Substitutions in a minibinder against Macrococcus acylphosphatase

The target was acylphosphatase from Macrococcus.

Target sequence: MITEHIRVYGRVQGVGFRNATAKLASKFKVTGTVQNVDDFVEVFISGEYDEVKAFSDKVIKGPAPFSKVISYEIKEISFRDFKQFKQI

Starting minibinder: SELASDEEFREYMEGFRQFMEELIRELERGEPKESPEEIEEVFGKVEEALKNFSEEQREEFMEVYESYKEIFEEKLEEYKKKKKKKKKR

Computed backbone of the complex, before any changes:
């Protein structure tokens, strides 16, 4: 079990990014959160390594059709136990 | 391989509306984030995505799509005129 902390920058707010991310999460065995913060979207993803990496690879490509990720930051952090994947 | 569900179609159309409305607002403020070429790339992706819609869905989307493109083109021309006037000073 690992946790990734992701920040994505670009056209990522006001374009359905969070909703698309939360819907995508249902296809993976992951928990976590997605939230608008300042000018970026912050994502926490917890789960088994392969599940987290597969999900985060899709997140950084921009899961919403009109989003555009110009840059991103990914860090592995101490495991956090989320109950579900939530949009906040 | 499957055609888009009604839910998928509605979400795509709403996403397009939100994007175009924000784009138009940015032009009105004189602060566009994308170049005209980048926007044409978005339109090309929309046209490709239409292949996943039923004929009825495509007809409905095209009405919205053409309406927003017309508004965008008008606002882009207004932006270009304002930019030209500022350069003369």
């Amino acid at each position: 079990m690992i946790t990734e902390h992701i920040r994505v920058y670009g056209r990522v707010q006001g374009v359905g990014f969070r909703n698309a991310t939360a819907k995508l999460a249902s296809k993976f065995k992951v928990t976590g959160t997605v939230q608008n913060v300042d000018d970026f979207v912050e994502v926490f993803i917890s789960g088994e390594y392969d599940e987290v990496k597969a999900f985060s690879d899709k997140v950084i490509k921009g899961p919403a059709p009109f989003s555009k990720v110009i840059s991103y930051e990914i860090k592995e952090i101490s495991f956090r136990d989320f109950k579900q994947f939530k949009q906040i | 391989s499957e055609l888009a569900s009604d839910e998928e179609f509605r979400e795509y159309m709403e996403g397009f509306r939100q994007f175009m409305e924000e784009l138009i607002r940015e032009l009105e403020r004189g602060e566009p984030k994308e170049s005209p070429e980048e926007i044409e790339e978005v339109f090309g992706k929309v046209e490709e995505a239409l292949k996943n819609f039923s004929e009825e869905q495509r007809e409905e989307f095209m009405e919205v799509y053409e309406s927003y493109k017309e508004i965008f083109e008008e606002k882009l021309e207004e932006y270009k005129k304002k930019k030209k006037k500022k350069k003369k000073r």

All structures and binding effects described here were predicted by computation, and none was measured.

The first variant put phenylalanine in place of Glu7 and asparagine in place of Tyr12, both in the binder's first helix. Glu7 had formed a salt bridge with the target's Lys23, and Tyr12 had rested against the target's Pro65 and Phe66. The predicted effect was negative, so the starting design remained the template, the best design so far and the basis for the next variant. No reliable binding arrangement emerged. Losing either the charge pair or the aromatic contact could have been responsible.

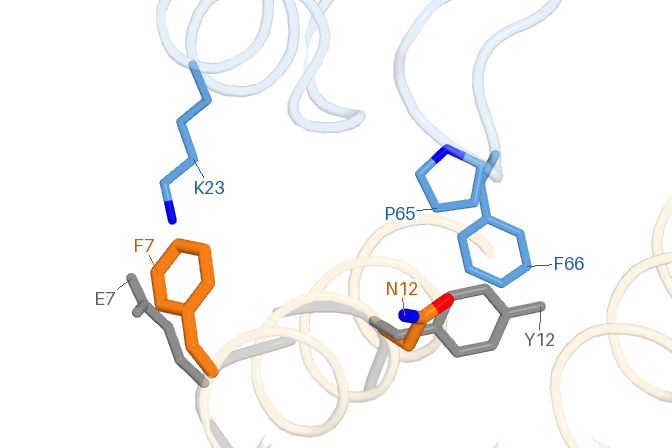
Substitutions at binder Glu7 and Tyr12, laid onto the earlier pose near target Lys23, Pro65 and Phe66, with old side chains gray, new ones orange and target residues blue. Here and below, any dashes link polar atoms that lie close in one sampled model; only those that persist from model to model count as bonds in the text.

Next came tryptophan in place of both Glu7, the partner of target Lys23, and Val46, which touched target Phe66 from the second helix. The pair was predicted to diminish binding, and the binder could not be placed with confidence. Tryptophan may have crowded the space beside Phe66, but the salt bridge was removed too, so the blame could not be assigned.

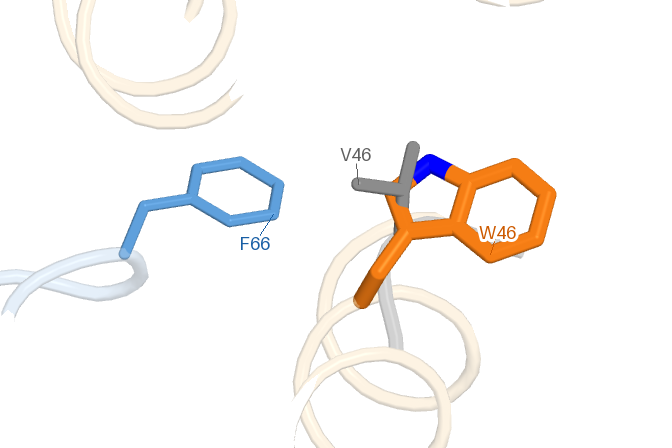
Tryptophan in place of binder Val46, with target Phe66.

Asparagine was then tried in place of Gly15, a first-helix residue that only grazed target Phe66. This was predicted to be advantageous and became the template. Asn15 lay against the Phe66 ring, suggesting that a modest side chain filled space that glycine had left empty.

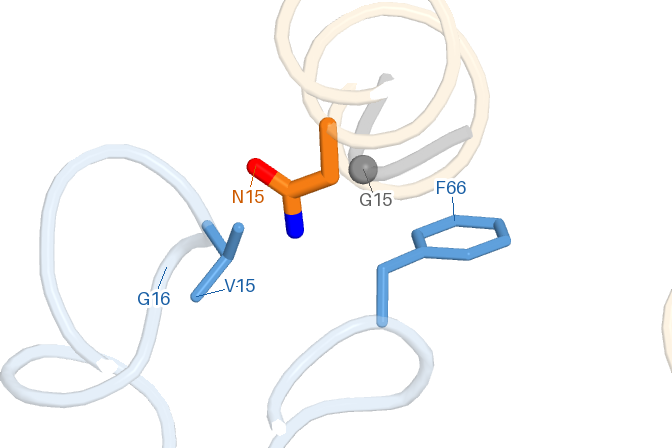
Asparagine in place of binder Gly15, with target Val15, Gly16 and Phe66.

Alanine in place of Glu26 changed a first-helix residue that formed a salt bridge with the target's Arg11. It was predicted to be severely damaging, and no dependable pose remained. A methyl group cannot pair with arginine, so the lost bridge was the likely cause.

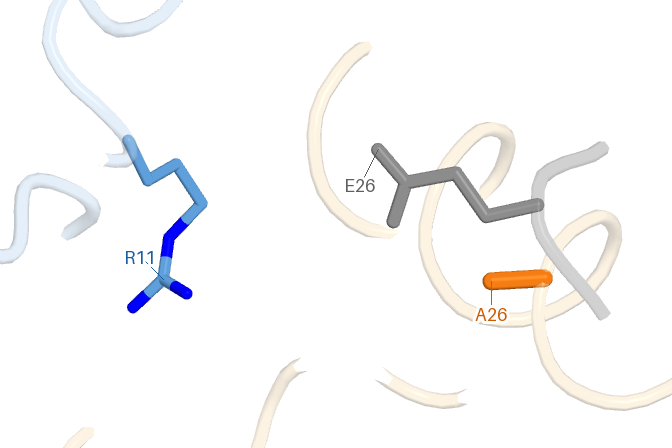
Alanine in place of binder Glu26, with target Arg11.

The binder's loop also formed a salt bridge with target Arg11, through Glu34, and the next variant had leucine in place of that residue. It was far inferior by the score, with the binder's position left uncertain. Leucine has similar bulk but no charge or hydrogen-bonding groups, which this spot apparently needed.

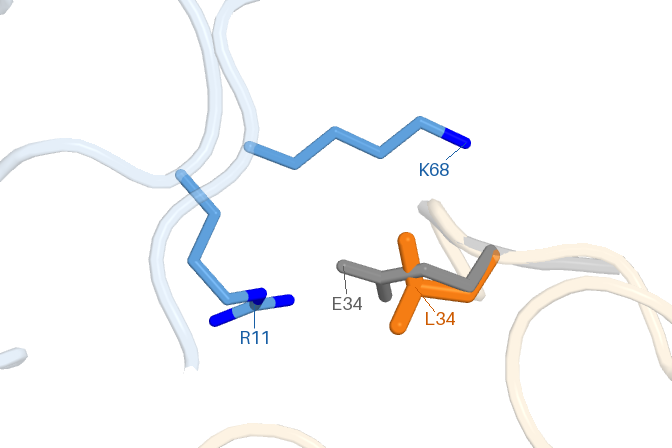
Leucine in place of binder Glu34, laid onto the earlier pose beside target Arg11 and Lys68.

Methionine in place of Phe16 was combined with aspartate in place of Lys33. Phe16 had leaned on target Phe66 from the first helix, while Lys33, in the loop, had sat near the like charge of target Arg11. Together they were predicted to destabilize the complex greatly, and no trustworthy arrangement was found. Relieving the repulsion might look helpful, but any benefit could have been hidden by the loss of the aromatic ring.

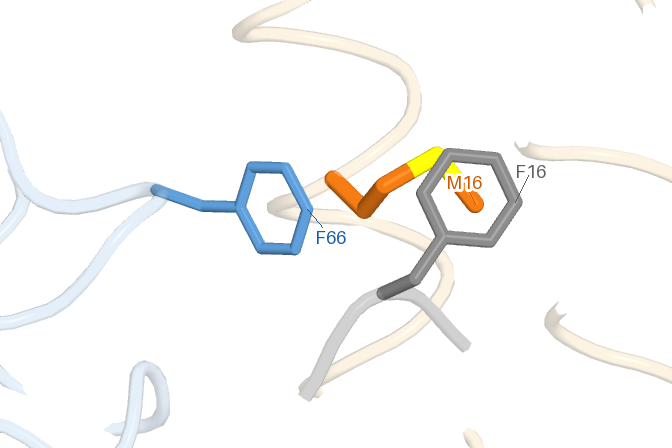
Methionine in place of binder Phe16, with target Phe66.

Another variant carried threonine in place of Glu7 and tryptophan in place of Glu26. In this template Glu7 only brushed target Lys23, whereas Glu26 held its bridge to target Arg11. The predicted effect was strongly negative, and the docking became uncertain. The earlier alanine result made position 26 the likelier culprit, although this variant did not isolate it.

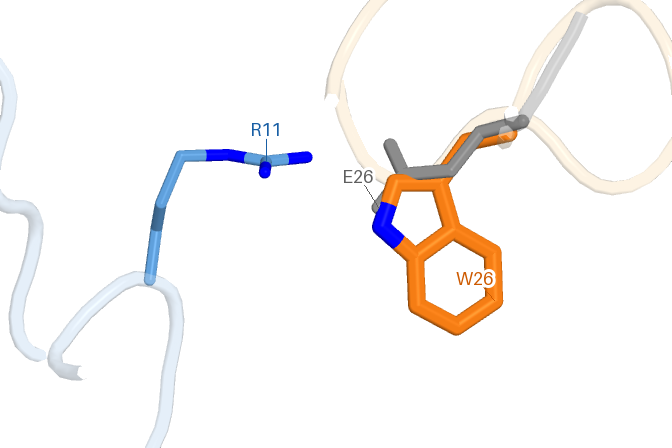
Tryptophan in place of binder Glu26, laid onto the earlier pose beside target Arg11.

Aspartate in place of Glu26 shortened that partner of target Arg11 by one methylene while keeping its charge. This was predicted to diminish binding sharply, and it gave no convincing pose. Charge alone seemed insufficient: the carboxylate probably needed glutamate's reach to meet the arginine.

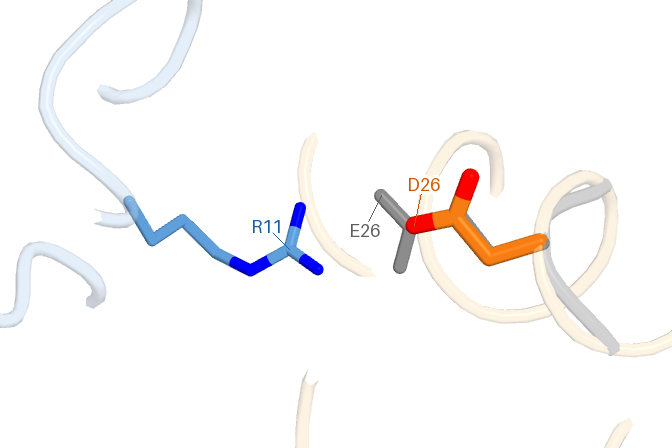
Aspartate in place of binder Glu26, laid onto the earlier pose beside target Arg11.

Valine went in place of the binder's Phe19, which touched both Arg11 and Phe66 of the target from the first helix. The variant was far inferior by the score and could not be positioned reliably. Valine was presumably too small to span the two residues, and its branched side chain is also less suited to a helix.

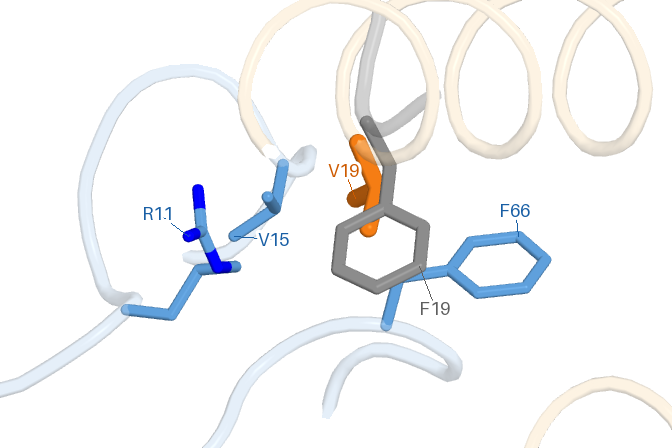
Valine in place of binder Phe19, laid onto the earlier pose near target Arg11, Val15 and Phe66.

Phenylalanine in place of Lys33 was paired with valine in place of Glu38. Lys33 had been close to target Arg11, and Glu38, in the second helix, had formed a salt bridge with target Lys68. The combination was predicted to be highly damaging, leaving no credible binding mode. The missing bridge, a bulky ring in the loop, or both might explain it.

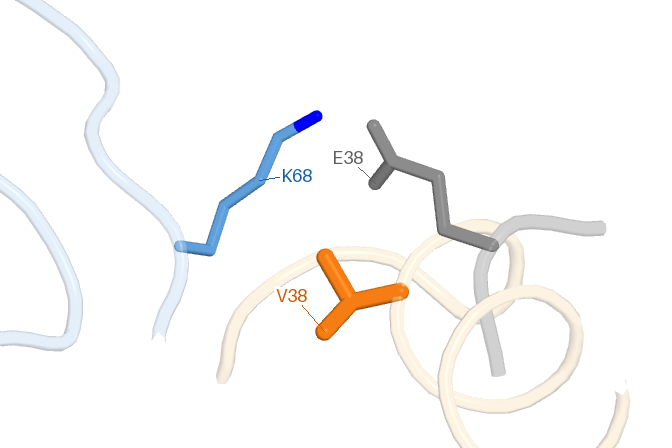
Valine in place of binder Glu38, with target Lys68.

Two substitutions in the third helix followed, isoleucine in place of Val64 and lysine in place of Glu74. Neither original residue had any lasting contact with the target. The variant was superior by the score, and both substitutions were carried forward. The new residues made no lasting contact either, so the interface did not explain the gain. An effect on the binder's own fold was possible, but neither substitution could be credited individually.

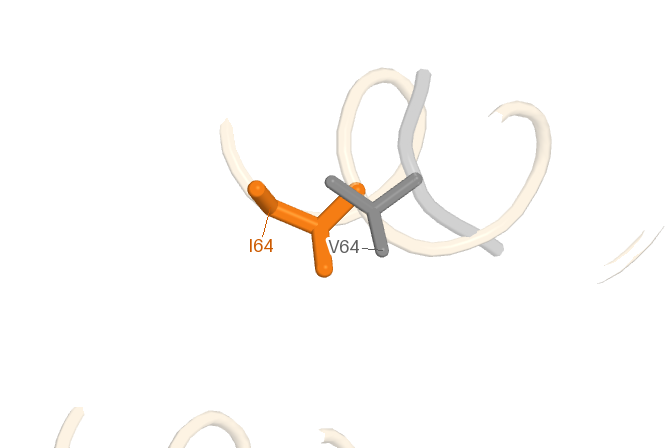
Isoleucine in place of binder Val64, with no target residue near enough to be drawn.

Leucine was then put in place of Lys33, which in this template made only glancing contact with target Arg11. The predicted effect was negative. Leu33 settled against target Arg11 and Ile70, while binder Glu22 gained contact with Arg11 and binder Glu34 with target Lys68. Farther away, binder Glu7 lost its bridge to target Lys23, binder Glu11 lost its close packing with that lysine, and Tyr12 left target Pro65. The local gains may have been outweighed by loosening at the other end of the interface.

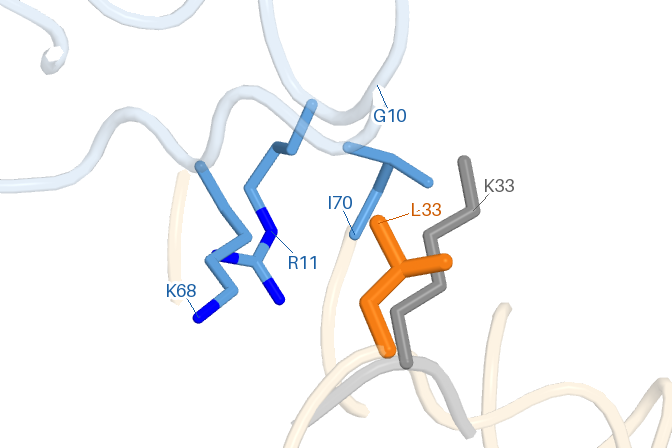
Leucine in place of binder Lys33, with the old binder laid onto the new pose near target Gly10, Arg11, Lys68 and Ile70.

Glutamine in place of Glu22 altered a first-helix residue that lightly touched target Arg11 and Gly14. It was predicted to boost binding and became the template. Gln22 hydrogen-bonded to Arg11 and to the backbone of target Gln13. An amide can donate as well as accept hydrogen bonds, which probably suited this loop better than a carboxylate. Binder Asn15 also traded contact with target Pro65 for target Val15, and Glu34 came against target Lys68. The Glu7 bridge and Glu11 packing with target Lys23 were lost here too, so those losses were evidently affordable.

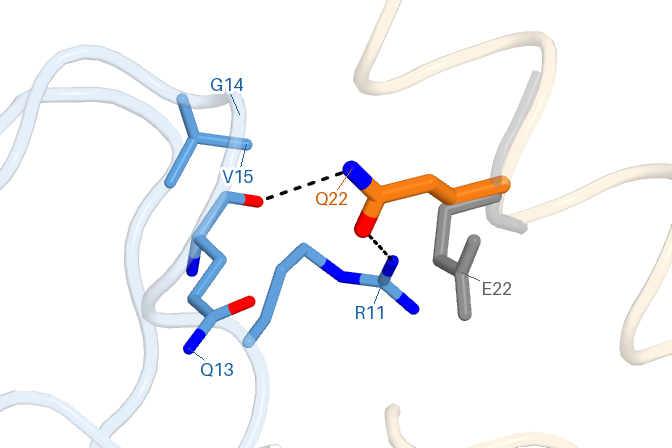
Glutamine in place of binder Glu22, with the old binder laid onto the new pose near target Arg11, Gln13, Gly14 and Val15.

Serine was tried in place of Glu34, which now both bridged to target Arg11 and lay against target Lys68. This was predicted to destabilize the complex markedly. Ser34 hardly reached either residue, probably because it was too short and lacked a charge. Binder Gln22 rested on Arg11 but no longer hydrogen-bonded to it, binder Glu11 lost its bridge to target Lys23, and Tyr12 parted from target Pro65.

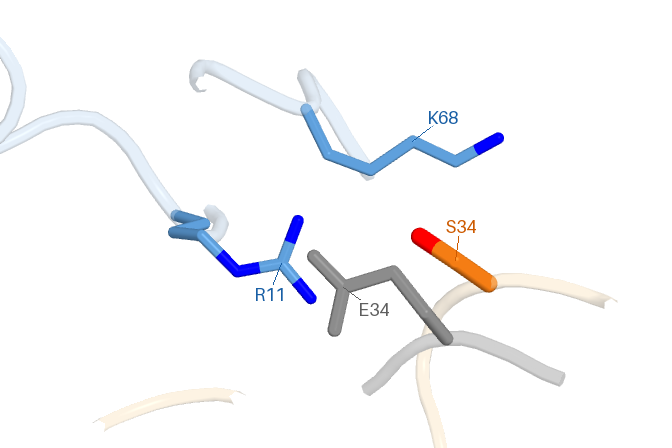
Serine in place of binder Glu34, with target Arg11 and Lys68.

Leucine in place of Lys33 was tested again on the current template, where the lysine nestled against target Gly10 and Ile70 and made a backbone hydrogen bond with target Lys68. It was predicted to be tolerated, with about the same standing, and the template was kept. Leu33 contacted target Arg11, Lys68 and Ile70, while binder Gln22, Glu11 and Tyr12 changed just as they had with Ser34. The new hydrophobic contact may have offset those losses without bringing a net gain.

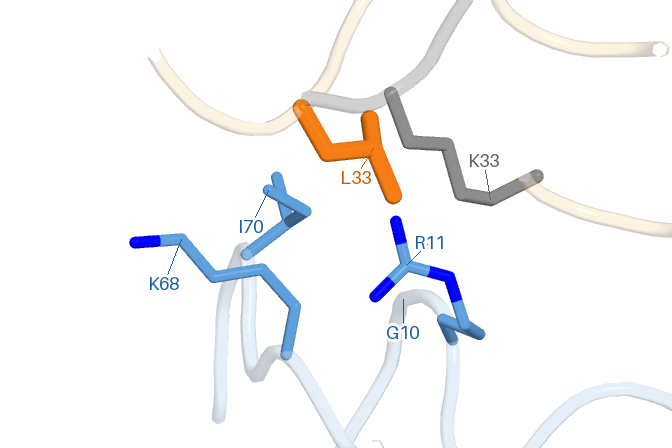
Leucine in place of binder Lys33, with target Gly10, Arg11, Lys68 and Ile70.

Asparagine in place of Glu26 put a neutral amide at the site of the bridge to target Arg11. The predicted effect was heavily negative, with no well-defined placement. Asparagine lacks both the charge and the length of glutamate, consistent with this position needing the two together.

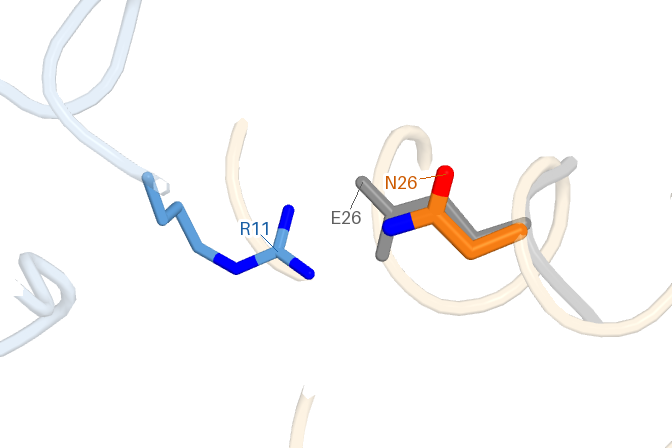
Asparagine in place of binder Glu26, laid onto the earlier pose beside target Arg11.

Methionine in place of Phe16, the neighbor of target Phe66, was next tested alone. It was predicted to be very damaging, and the binding arrangement was again unresolved. A flexible hydrophobic chain apparently could not stand in for the flat ring. This substitution might therefore have sufficed to explain the earlier result with Asp33.

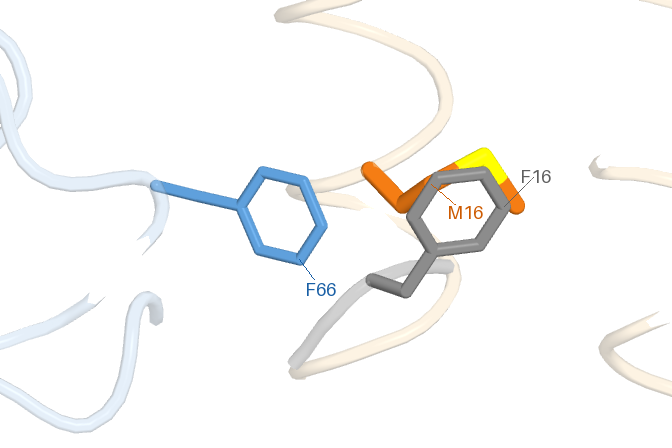
Methionine in place of binder Phe16, with target Phe66.

Asparagine in place of Gln18 shortened a first-helix side chain that only skimmed target Gly14. This was predicted to stabilize the complex and was adopted as the template. Asn18 formed a hydrogen bond with the backbone of Gly14. Glycine leaves its backbone accessible, and the shorter amide probably sat at a better distance to use it.

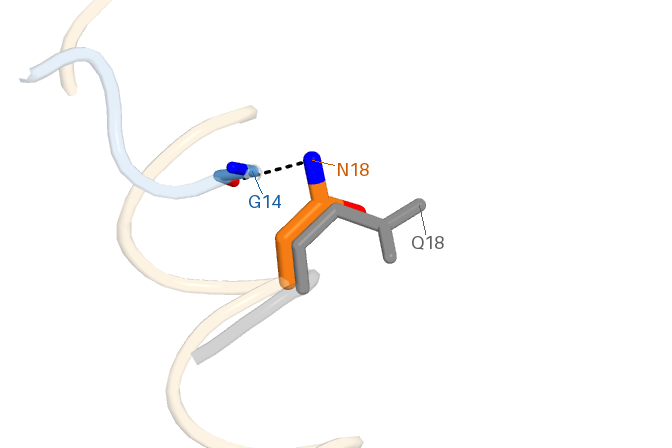
Asparagine in place of binder Gln18, with target Gly14.

Serine in place of Glu34 was revisited on this template, where the glutamate still bridged to target Arg11. The variant was inferior by the score, by a smaller margin than before. This time Ser34 hydrogen-bonded to Arg11, which may have partly compensated for the bridge. Once more, binder Gln22 exchanged its hydrogen bond to Arg11 for simple contact, and the links from binder Glu11 to target Lys23 and from Tyr12 to target Pro65 disappeared.

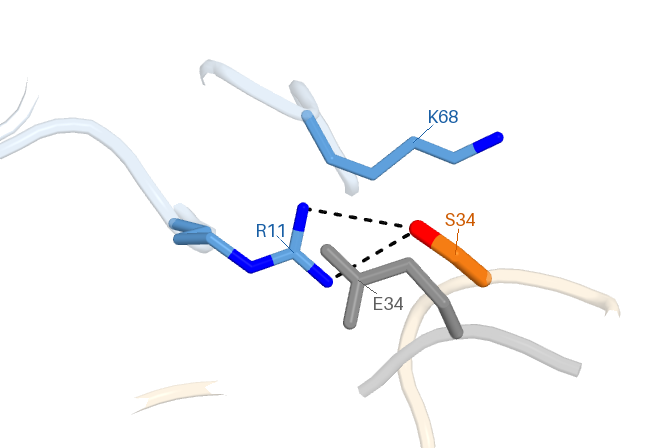
Serine in place of binder Glu34, with target Arg11 and Lys68.

The best design overall carried asparagine in place of Gly15 and Gln18, glutamine in place of Glu22, isoleucine in place of Val64 and lysine in place of Glu74. It was far superior to the starting design by the score, and its interface was predicted with confidence.

Final minibinder: SELASDEEFREYMENFRNFMEQLIRELERGEPKESPEEIEEVFGKVEEALKNFSEEQREEFMEIYESYKEIFEKKLEEYKKKKKKKKKR

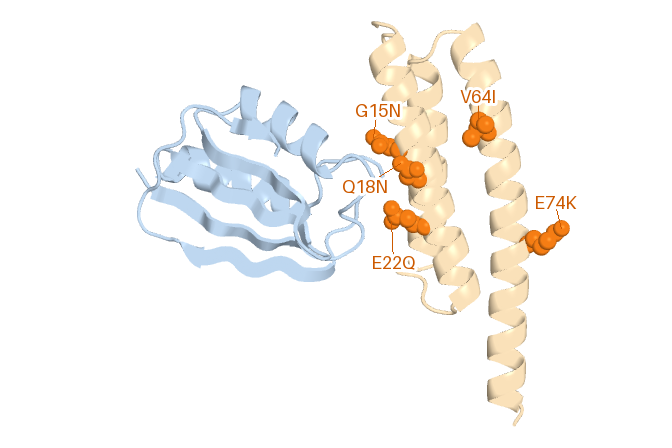
The final complex, with the target pale blue, the binder pale orange and side chains that differ from the start as orange spheres.

The predictions favored a binder built around the target's Arg11 and Phe66. Arg11 was best served by glutamates at binder positions 26 and 34. Phe66 was surrounded by binder Tyr12, Asn15, Phe16, Phe19, Val42 and Val46, with the clearest evidence supporting aromatic rings at 16 and 19. Along the first helix, amides of suitable length were favored: Asn15 against target Val15 and Phe66, Asn18 for the target's Gly14 backbone, and Gln22 for target Arg11 and the Gln13 backbone.

At the edges, binder Glu11 engaged target Asn19 and Lys23, and Glu38 paired with target Lys68, although neither was varied alone. Lys33 lay along target Gly10, Arg11 and Ile70 and made a backbone hydrogen bond with Lys68, and leucine there was at best neutral. Above all, the predictions argued against shortening or neutralizing the glutamates at 26 and 34, even conservatively, and against swapping the rings at 16 and 19 for smaller or more flexible hydrophobic side chains.